# Interface edits in a minibinder against a helix-turn-helix regulator

Target, a helix-turn-helix transcriptional regulator from Gammaproteobacteria: MDIKKVTGDLVRQKRVAKEWTQEKLSSEAGINNRFLQKIEAGHRMPSLLTLFKIATAFGVAPDKLVAPIWKEWQKEPEIQPNS

Starting minibinder, 80 residues: SGELFQFIIPLVGSDKFLENVKEDIKEVKEELKSEKNPEERKELREELRDNEATLRIVEILRRKLGGSIGESKEEEKENQ

Co-folded model of the target and the binder:
Amino acid sequence: MDIKKVTGDLVRQKRVAKEWTQEKLSSEAGINNRFLQKIEAGHRMPSLLTLFKIATAFGVAPDKLVAPIWKEWQKEPEIQPNS
Amino acid sequence: SGELFQFIIPLVGSDKFLENVKEDIKEVKEELKSEKNPEERKELREELRDNEATLRIVEILRRKLGGSIGESKEEEKENQ
């Protein structure tokens, strides 16, 4: 599974659960709307700062947003102390 | 506060995350070659700066975590 797609799907799912448009989320997060569209489409990976901004817009702690993404990333065999 | 460490450390250790940041840098640079809209060009340059800063932060953290056994200073909060 592509990490960008996993990330984009998660952001989209949380946005849709709040019944927000992409424009609403991008406004609340203070990010460019076309950038958000690329993120949700799996065509761009958000930076750590961008993930923080999105988490703040959703009203969640950044760790809660990132944790499911990190779990999907651990499916690859890498040198990781924990899975 | 301390919980941010729990997420930064796995990201620093993920080659997949780093590879995706590098791929995005390449893509943003290519998009800048063809993008004419000044507002979109400004946004692409901000994306580029953010991604390059992420690379630098990850590389610094990897060096400090890899060298923390013998080299890093515990009092350096900027590592976090």
């Amino acid at each position: 599974m592509d990490i960008k797609k996993v990330t984009g799907d998660l952001v989209r799912q949380k946005r849709v659960a709040k019944e927000w448009t992409q424009e609403k989320l991008s406004s609340e997060a203070g990010i460019n709307n076309r950038f958000l569209q690329k993120i949700e489409a799996g065509h761009r990976m958000p930076s750590l700062l961008t993930l923080f901004k999105i988490a703040t817009a959703f009203g969640v702690a950044p760790d809660k947003l990132v944790a499911p993404i990190w779990k999907e990333w651990q499916k690859e065999p890498e040198i990781q102390p924990n899975s | 506060s301390g919980e941010l460490f729990q997420f930064i450390i796995p990201l620093v250790g993920s080659d997949k995350f780093l590879e995706n940041v590098k791929e995005d840098i390449k893509e943003v640079k290519e998009e800048l070659k063809s993008e004419k809209n000044p507002e979109e060009r400004k946004e692409l340059r901000e994306e580029l700066r953010d991604n390059e800063a992420t690379l630098r932060i990850v590389e610094i953290l990897r060096r400090k975590l890899g060298g923390s056994i013998g080299e890093s200073k515990e009092e350096e909060k900027e590592n976090q």

The site on the target combined a nonpolar face, including M45, L48, V66, W70 and W73, with a basic patch formed by R34, K38 and R44. Binder helix 1 lay against the nonpolar face, helix 2 ran past target K4, M45 and R44, and helix 3 presented glutamates to the basic patch.

All structures and binding effects described here, however reasonable, were computed rather than measured. Each round edited the working design, meaning the best binder so far, and was compared with it.

## The target's basic patch and M45 surface

Round 1 tested L11I/E40D. Binder L11 had rested on target L48 and W73, and E40 had formed a salt bridge with target R34. The variant underperformed the starting design by a wide margin in silico and could not be placed reliably on the target. Altered branching or the shorter acid may have been responsible, but no contacts were available to distinguish them.

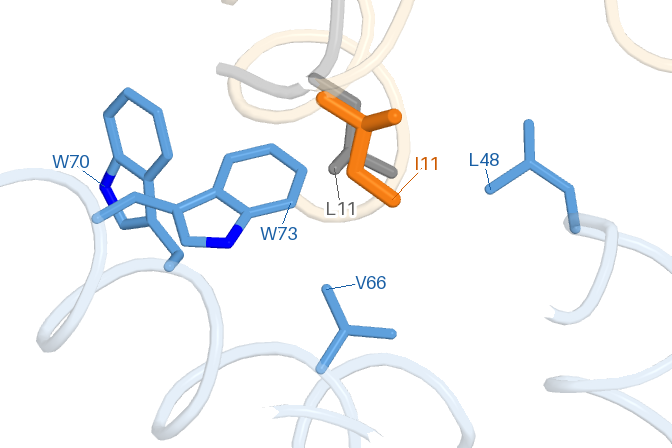
L11I near target L48, V66, W70 and W73, with the old side chain in gray, the new one in orange and target residues in blue. The close-ups each come from a single predicted structure, whose polar contacts are dashed; the text counts only contacts that most of the models share.

Round 2 introduced E31R/L44R. Binder E31 had paired with target K38 and R44, both of which binder L44 only grazed. This variant also underperformed severely, leaving its binding mode unresolved. Arginines facing an already basic patch were probably repelled.

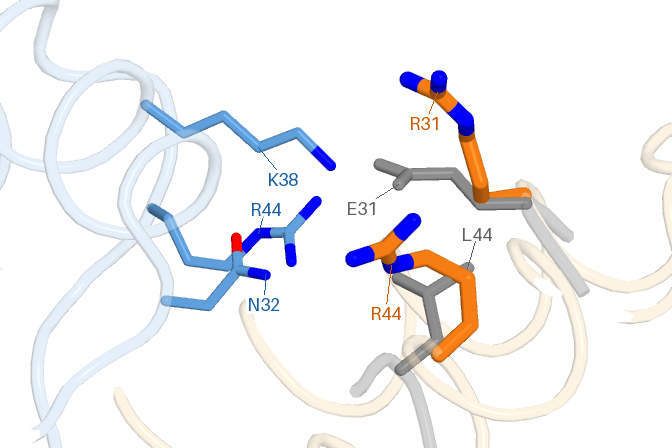
E31R/L44R laid onto the earlier design's pose, with target N32, K38 and R44.

In round 3, E3R/F17M replaced an acid close to the like charge of target D63 and a ring lying against target M45. The pair underperformed in silico, and no dependable complex emerged. Any relief of repulsion may have been outweighed by losing the rigid ring, although the edits were not separated.

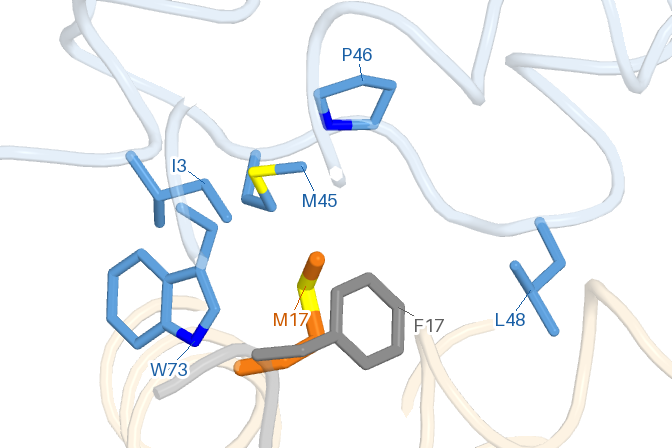
F17M among target I3, M45, P46, L48 and W73.

Round 4, F17W/E31N, enlarged the same ring and neutralized the acid that had bridged target K38 and R44. It underperformed, again with an uncertain placement. Crowding by the indole and loss of charge pairing were both plausible causes.

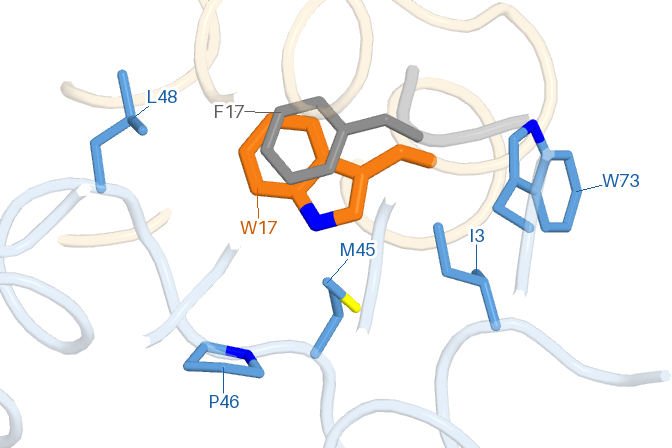
F17W among target I3, M45, P46, L48 and W73.

Round 5 combined F17Y/N20A, where F17 had touched target M45 and N20 had touched target K4. The variant strongly outperformed the starting design in silico and became the working design. Y17 stayed on target M45 and added hydrogen bonds to the backbone of target P46 and L48, while A20 contacted both target K4 and M45. In helix 1, Q6 and F7 gained backbone hydrogen bonds with target D63, and F7 reached target W70. The tyrosine hydroxyl probably anchored the ring, and alanine may have let helix 2 sit closer, but neither edit could be credited alone.

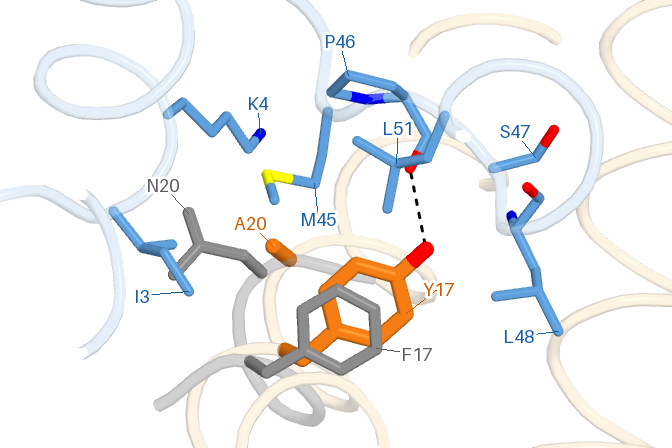
F17Y/N20A with target I3, K4, M45, P46, S47, L48 and L51.

## The target's L48 backbone and charged rim

Round 6 made L4G/T54N. In the working design, L4 only brushed target D63, whereas T54 lay against target S47 and hydrogen-bonded to the backbone of target L48. The variant outperformed the working design in silico, and both edits were carried forward. G4 and N54 made the same contacts as their predecessors. Elsewhere, binder E43 gained a salt bridge with target R34, and E31 lost its bridge with target K38. These contacts did not clearly explain the gain.

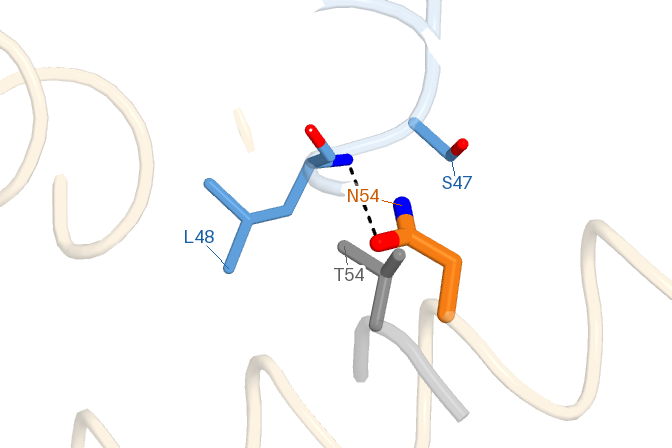
T54N beside target S47 and L48.

In round 7, E27D/N79D shortened an acid paired with target R44 and changed a residue with no persistent target contact. Performance in silico was essentially level, and the working design was retained. D27 scarcely reached target R44, and D79 remained uninvolved. The salt bridge thus appeared dispensable, perhaps because binder D24, E31 and E47 also engaged that arginine.

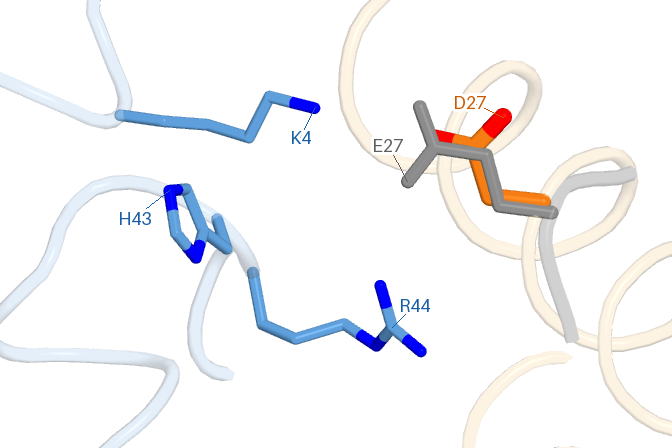
E27D near target K4, H43 and R44.

Round 8 tested K16P/D24S. K16 had leaned on target W73, while D24 had paired with target K4, touched target R44 and hydrogen-bonded to the backbone of target M45. The variant underperformed. P16 kept its contact, and S24 kept all but the salt bridge. Binder E31 regained target K38, but L11, Y17 and E43 lost their respective links to target W73, I3 and R34. Either the missing charge or proline's backbone restriction could have shifted helix 2.

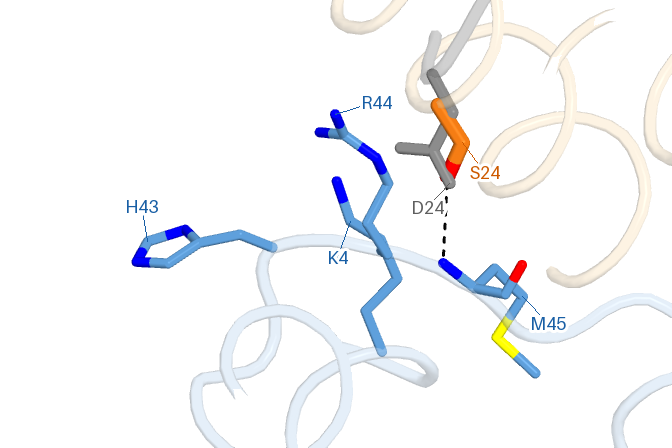
D24S with target K4, H43, R44 and M45.

## The target's nonpolar face and K4

Round 9, F5N/F7I, replaced two rings in helix 1. F5 had contacted target F52, and F7 had covered target D63, A67 and W70. In silico, the result underperformed the working design. N5 exchanged its packing for a backbone hydrogen bond with target D63, whereas I7 preserved the old contacts and added target V66. Lost aromatic packing at either position was a likely cost.

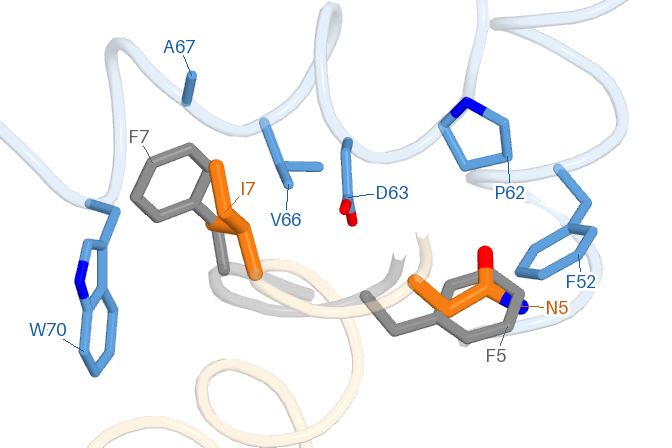
F5N/F7I against target F52, P62, D63, V66, A67 and W70.

Round 10 introduced L11F/Y17I. L11 by then sat on target V66, I69 and W73, and Y17 touched target I3 and M45 alongside its hydrogen bonds. The variant underperformed heavily. F11 spread to target M45, L51 and W70 but left W73, I17 packed without hydrogen bonding, and binder F5 lost target F52. Broader nonpolar contact apparently could not replace the tyrosine's polar anchoring.

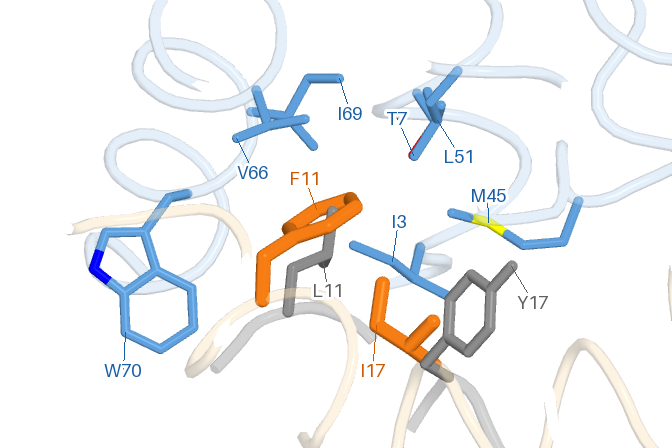
L11F/Y17I with target I3, M45, L51, V66, I69 and W70.

In round 11, A20D/V28Q changed the alanine against target K4 and M45 and a valine at the fringe of target R44. It underperformed by a large margin in silico. D20 touched target K4 without forming a salt bridge and lost M45, while Q28 settled against target R44. Binder L11, Y17 and E43 lost the same links as in round 8. A carboxylate probably fitted poorly beside the methionine, despite the nearby lysine.

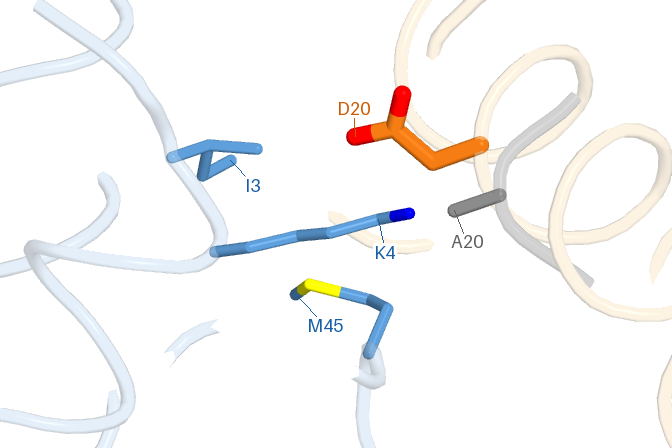
A20D beside target I3, K4 and M45.

Round 12, Y17I/A20K, edited the hydrogen-bonding tyrosine and the alanine, both of which had rested on target M45. The variant greatly underperformed and yielded no trustworthy arrangement. Isoleucine lacked the hydroxyl, and lysine may have added crowding and repulsion near target K4.

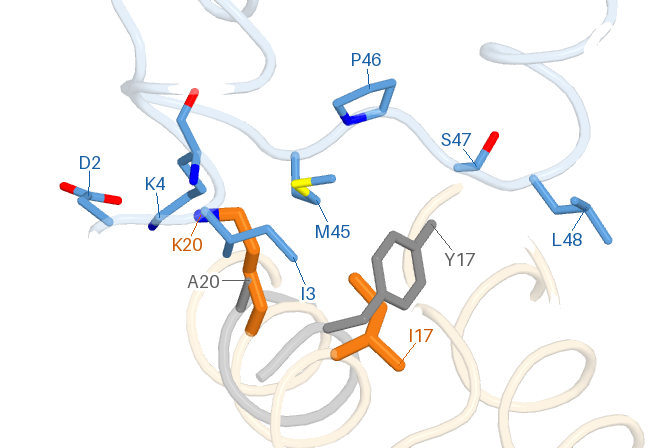
Y17I/A20K laid onto the earlier design's pose, with target I3, K4, M45, P46 and L48.

Round 13 used A20N/V28T, restoring the original asparagine next to target K4 and M45 and replacing the valine that skimmed target R44. This combination underperformed in silico. Both positions kept their contacts, but binder Y17 lost target I3. Together with the aspartate and lysine variants, this suggested a preference for a small nonpolar residue at position 20, although V28T may have contributed.

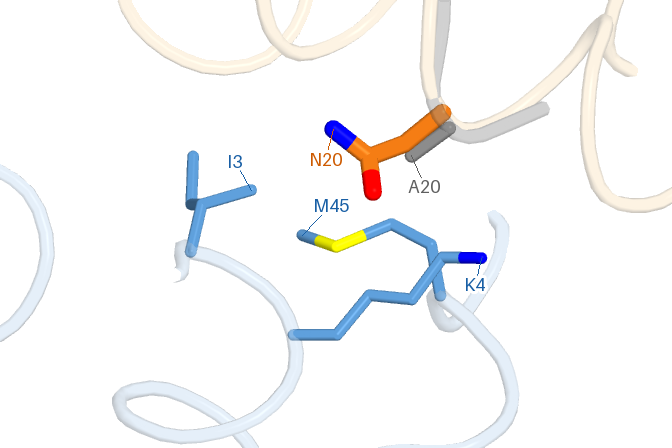
A20N beside target I3, K4 and M45.

Round 14, F5H/D24N, altered the ring on target F52 and the acid paired with target K4. The variant underperformed. H5 left target F52 and only brushed D63, while N24 kept its contacts with target R44 and M45 but lost the salt bridge. Binder E31 replaced E47 as the partner of target K38, and L11 and Y17 shed some packing. Because asparagine closely matches aspartate in size, the result was consistent with a role for charge at position 24.

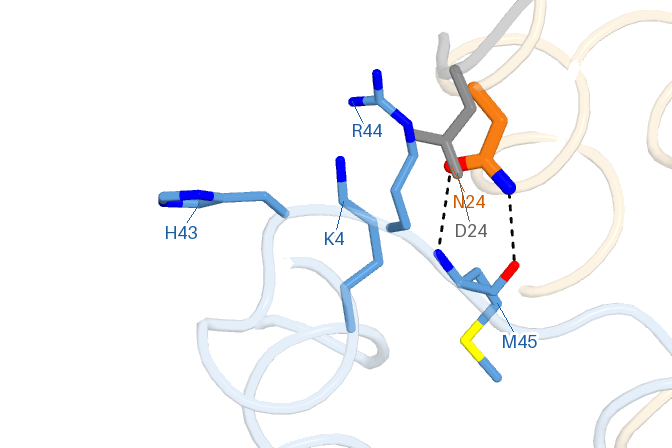
D24N with target K4, H43, R44 and M45.

## The target's tryptophans and basic flank

Round 15 tested F7L/E43K. F7 had lain across target D63, A67 and W70, and E43 had paired with target R34. In silico, the pair underperformed. L7 retained the packing and added a backbone hydrogen bond with target W70, whereas K43 had no lasting contact. Charge reversal near the arginine was the more evident liability, though the lost ring may also have mattered.

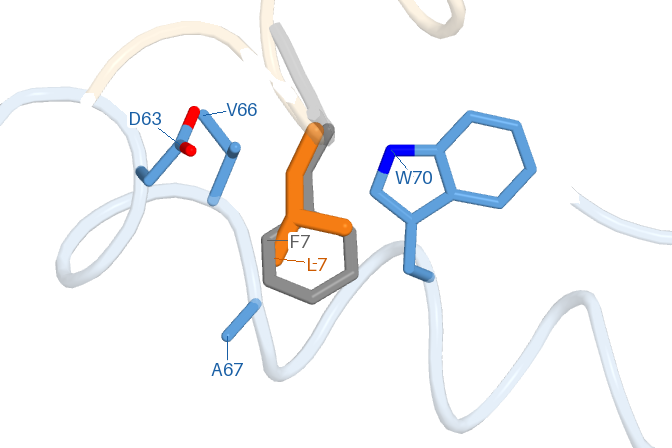
F7L against target D63, V66, A67 and W70.

In round 16, Y17W/D24T replaced the tyrosine bonded to target P46 and L48 and the acid paired with target K4. The variant underperformed substantially. W17 extended to target L51 and I69 but lost the hydrogen bonds, and T24 lost the salt bridge. Binder E31 and N54 gained contacts, yet Q6 and F7 lost their backbone bonds with target D63, and I8 left target F52. The bulky indole may have displaced helix 1.

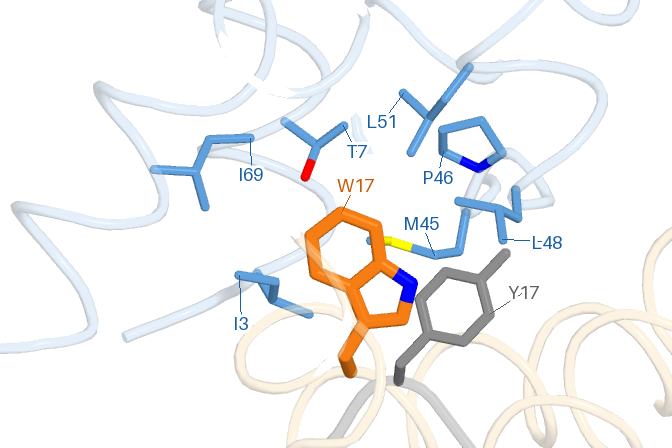
Y17W among target I3, M45, P46, L48, L51 and I69.

Round 17 made E3R/E47D. E3 had only grazed target D63, whereas E47 had lain on target F35 and bridged target K38 and R44. The edits underperformed in silico. R3 found no stable partner, and D47 kept only the bridge to target R44. Glutamate's extra methylene probably supplied both reach and packing, though E3R was never tested alone.

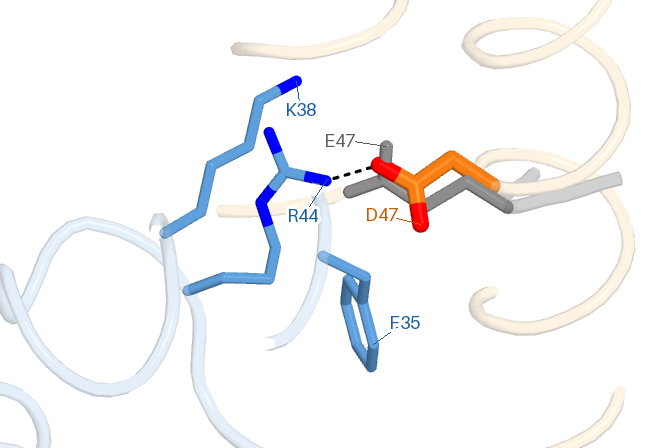
E47D near target F35, K38 and R44.

Round 18, K16W/E43Y, changed the lysine on target W73 and the acid paired with target R34. It underperformed the working design by far. W16 stayed on target W73, Y43 hardly met target R34, and binder Y17 lost target I3. The missing salt bridge probably contributed, but the contacts did not explain the size of the drop.

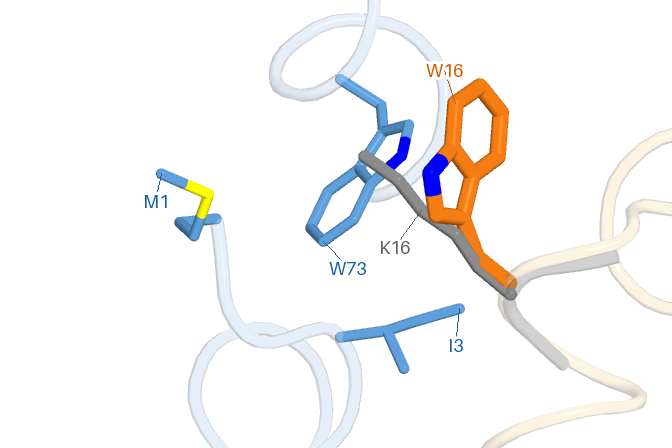
K16W with target M1, I3 and W73.

Round 19 introduced I8P/E27F. I8 had nestled among target L48, L51, F52, P62 and V66, with a backbone hydrogen bond to target D63, and E27 had paired with target R44. The variant underperformed sharply in silico. P8 touched only target W70, F27 made marginal contacts, and binder F5, Q6 and F7 all lost interactions. Since the E27 bridge had seemed dispensable, the likelier cause was proline, which lacks an amide hydrogen and may have distorted helix 1.

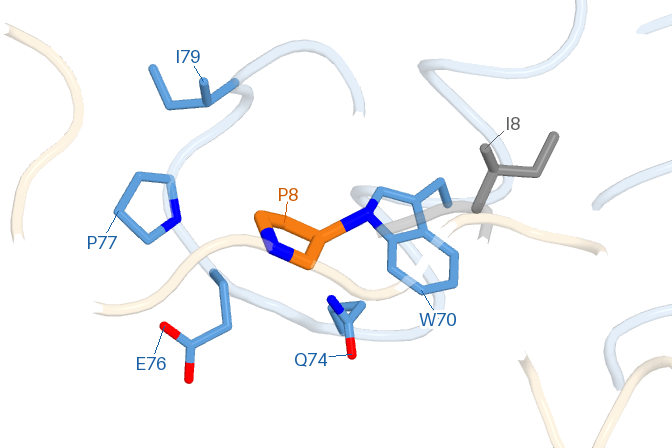
I8P with the old binder laid onto the new pose, near target W70, Q74, E76, P77 and I79.

## The interface as a whole

The best design was that of round 6. It carried L4G/F17Y/N20A/T54N, far outperformed the starting design in silico and had a confidently predicted interface.

Final sequence: SGEGFQFIIPLVGSDKYLEAVKEDIKEVKEELKSEKNPEERKELREELRDNEANLRIVEILRRKLGGSIGESKEEEKENQ

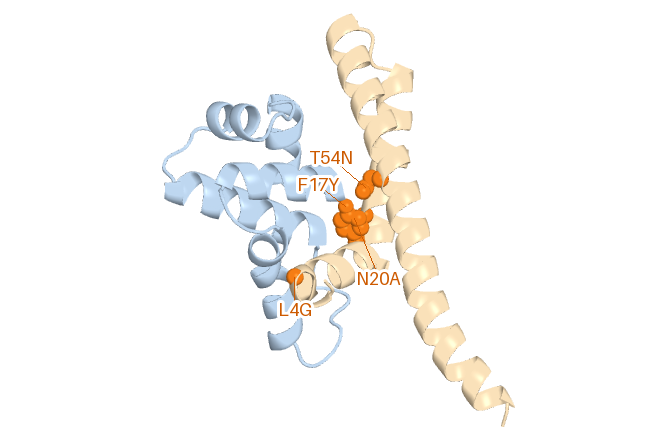
The final complex, with the target in pale blue, the binder in pale orange and side chains differing from the start as orange spheres.

Because edits came in pairs, the preferences at single positions remained inferences. On helix 1, the predictions favored nonpolar side chains: F5 on target F52, F7 on target W70, I8 among target L48, L51 and V66, and L11 near target I69 and W73. On helix 2, they favored tyrosine at 17, which both covered target M45 and bonded to the adjacent backbone, with a small alanine at 20 and aspartate at 24 facing target K4. On helix 3, they favored glutamates at 43 and 47 against the basic patch, with N54 bonded to the backbone of target L48.

The predictions disfavored positive charge facing that patch, a shorter acid at 47, a neutral residue at 24, larger polar or charged residues at 20, any tested replacement of Y17, and proline within the contacting helices.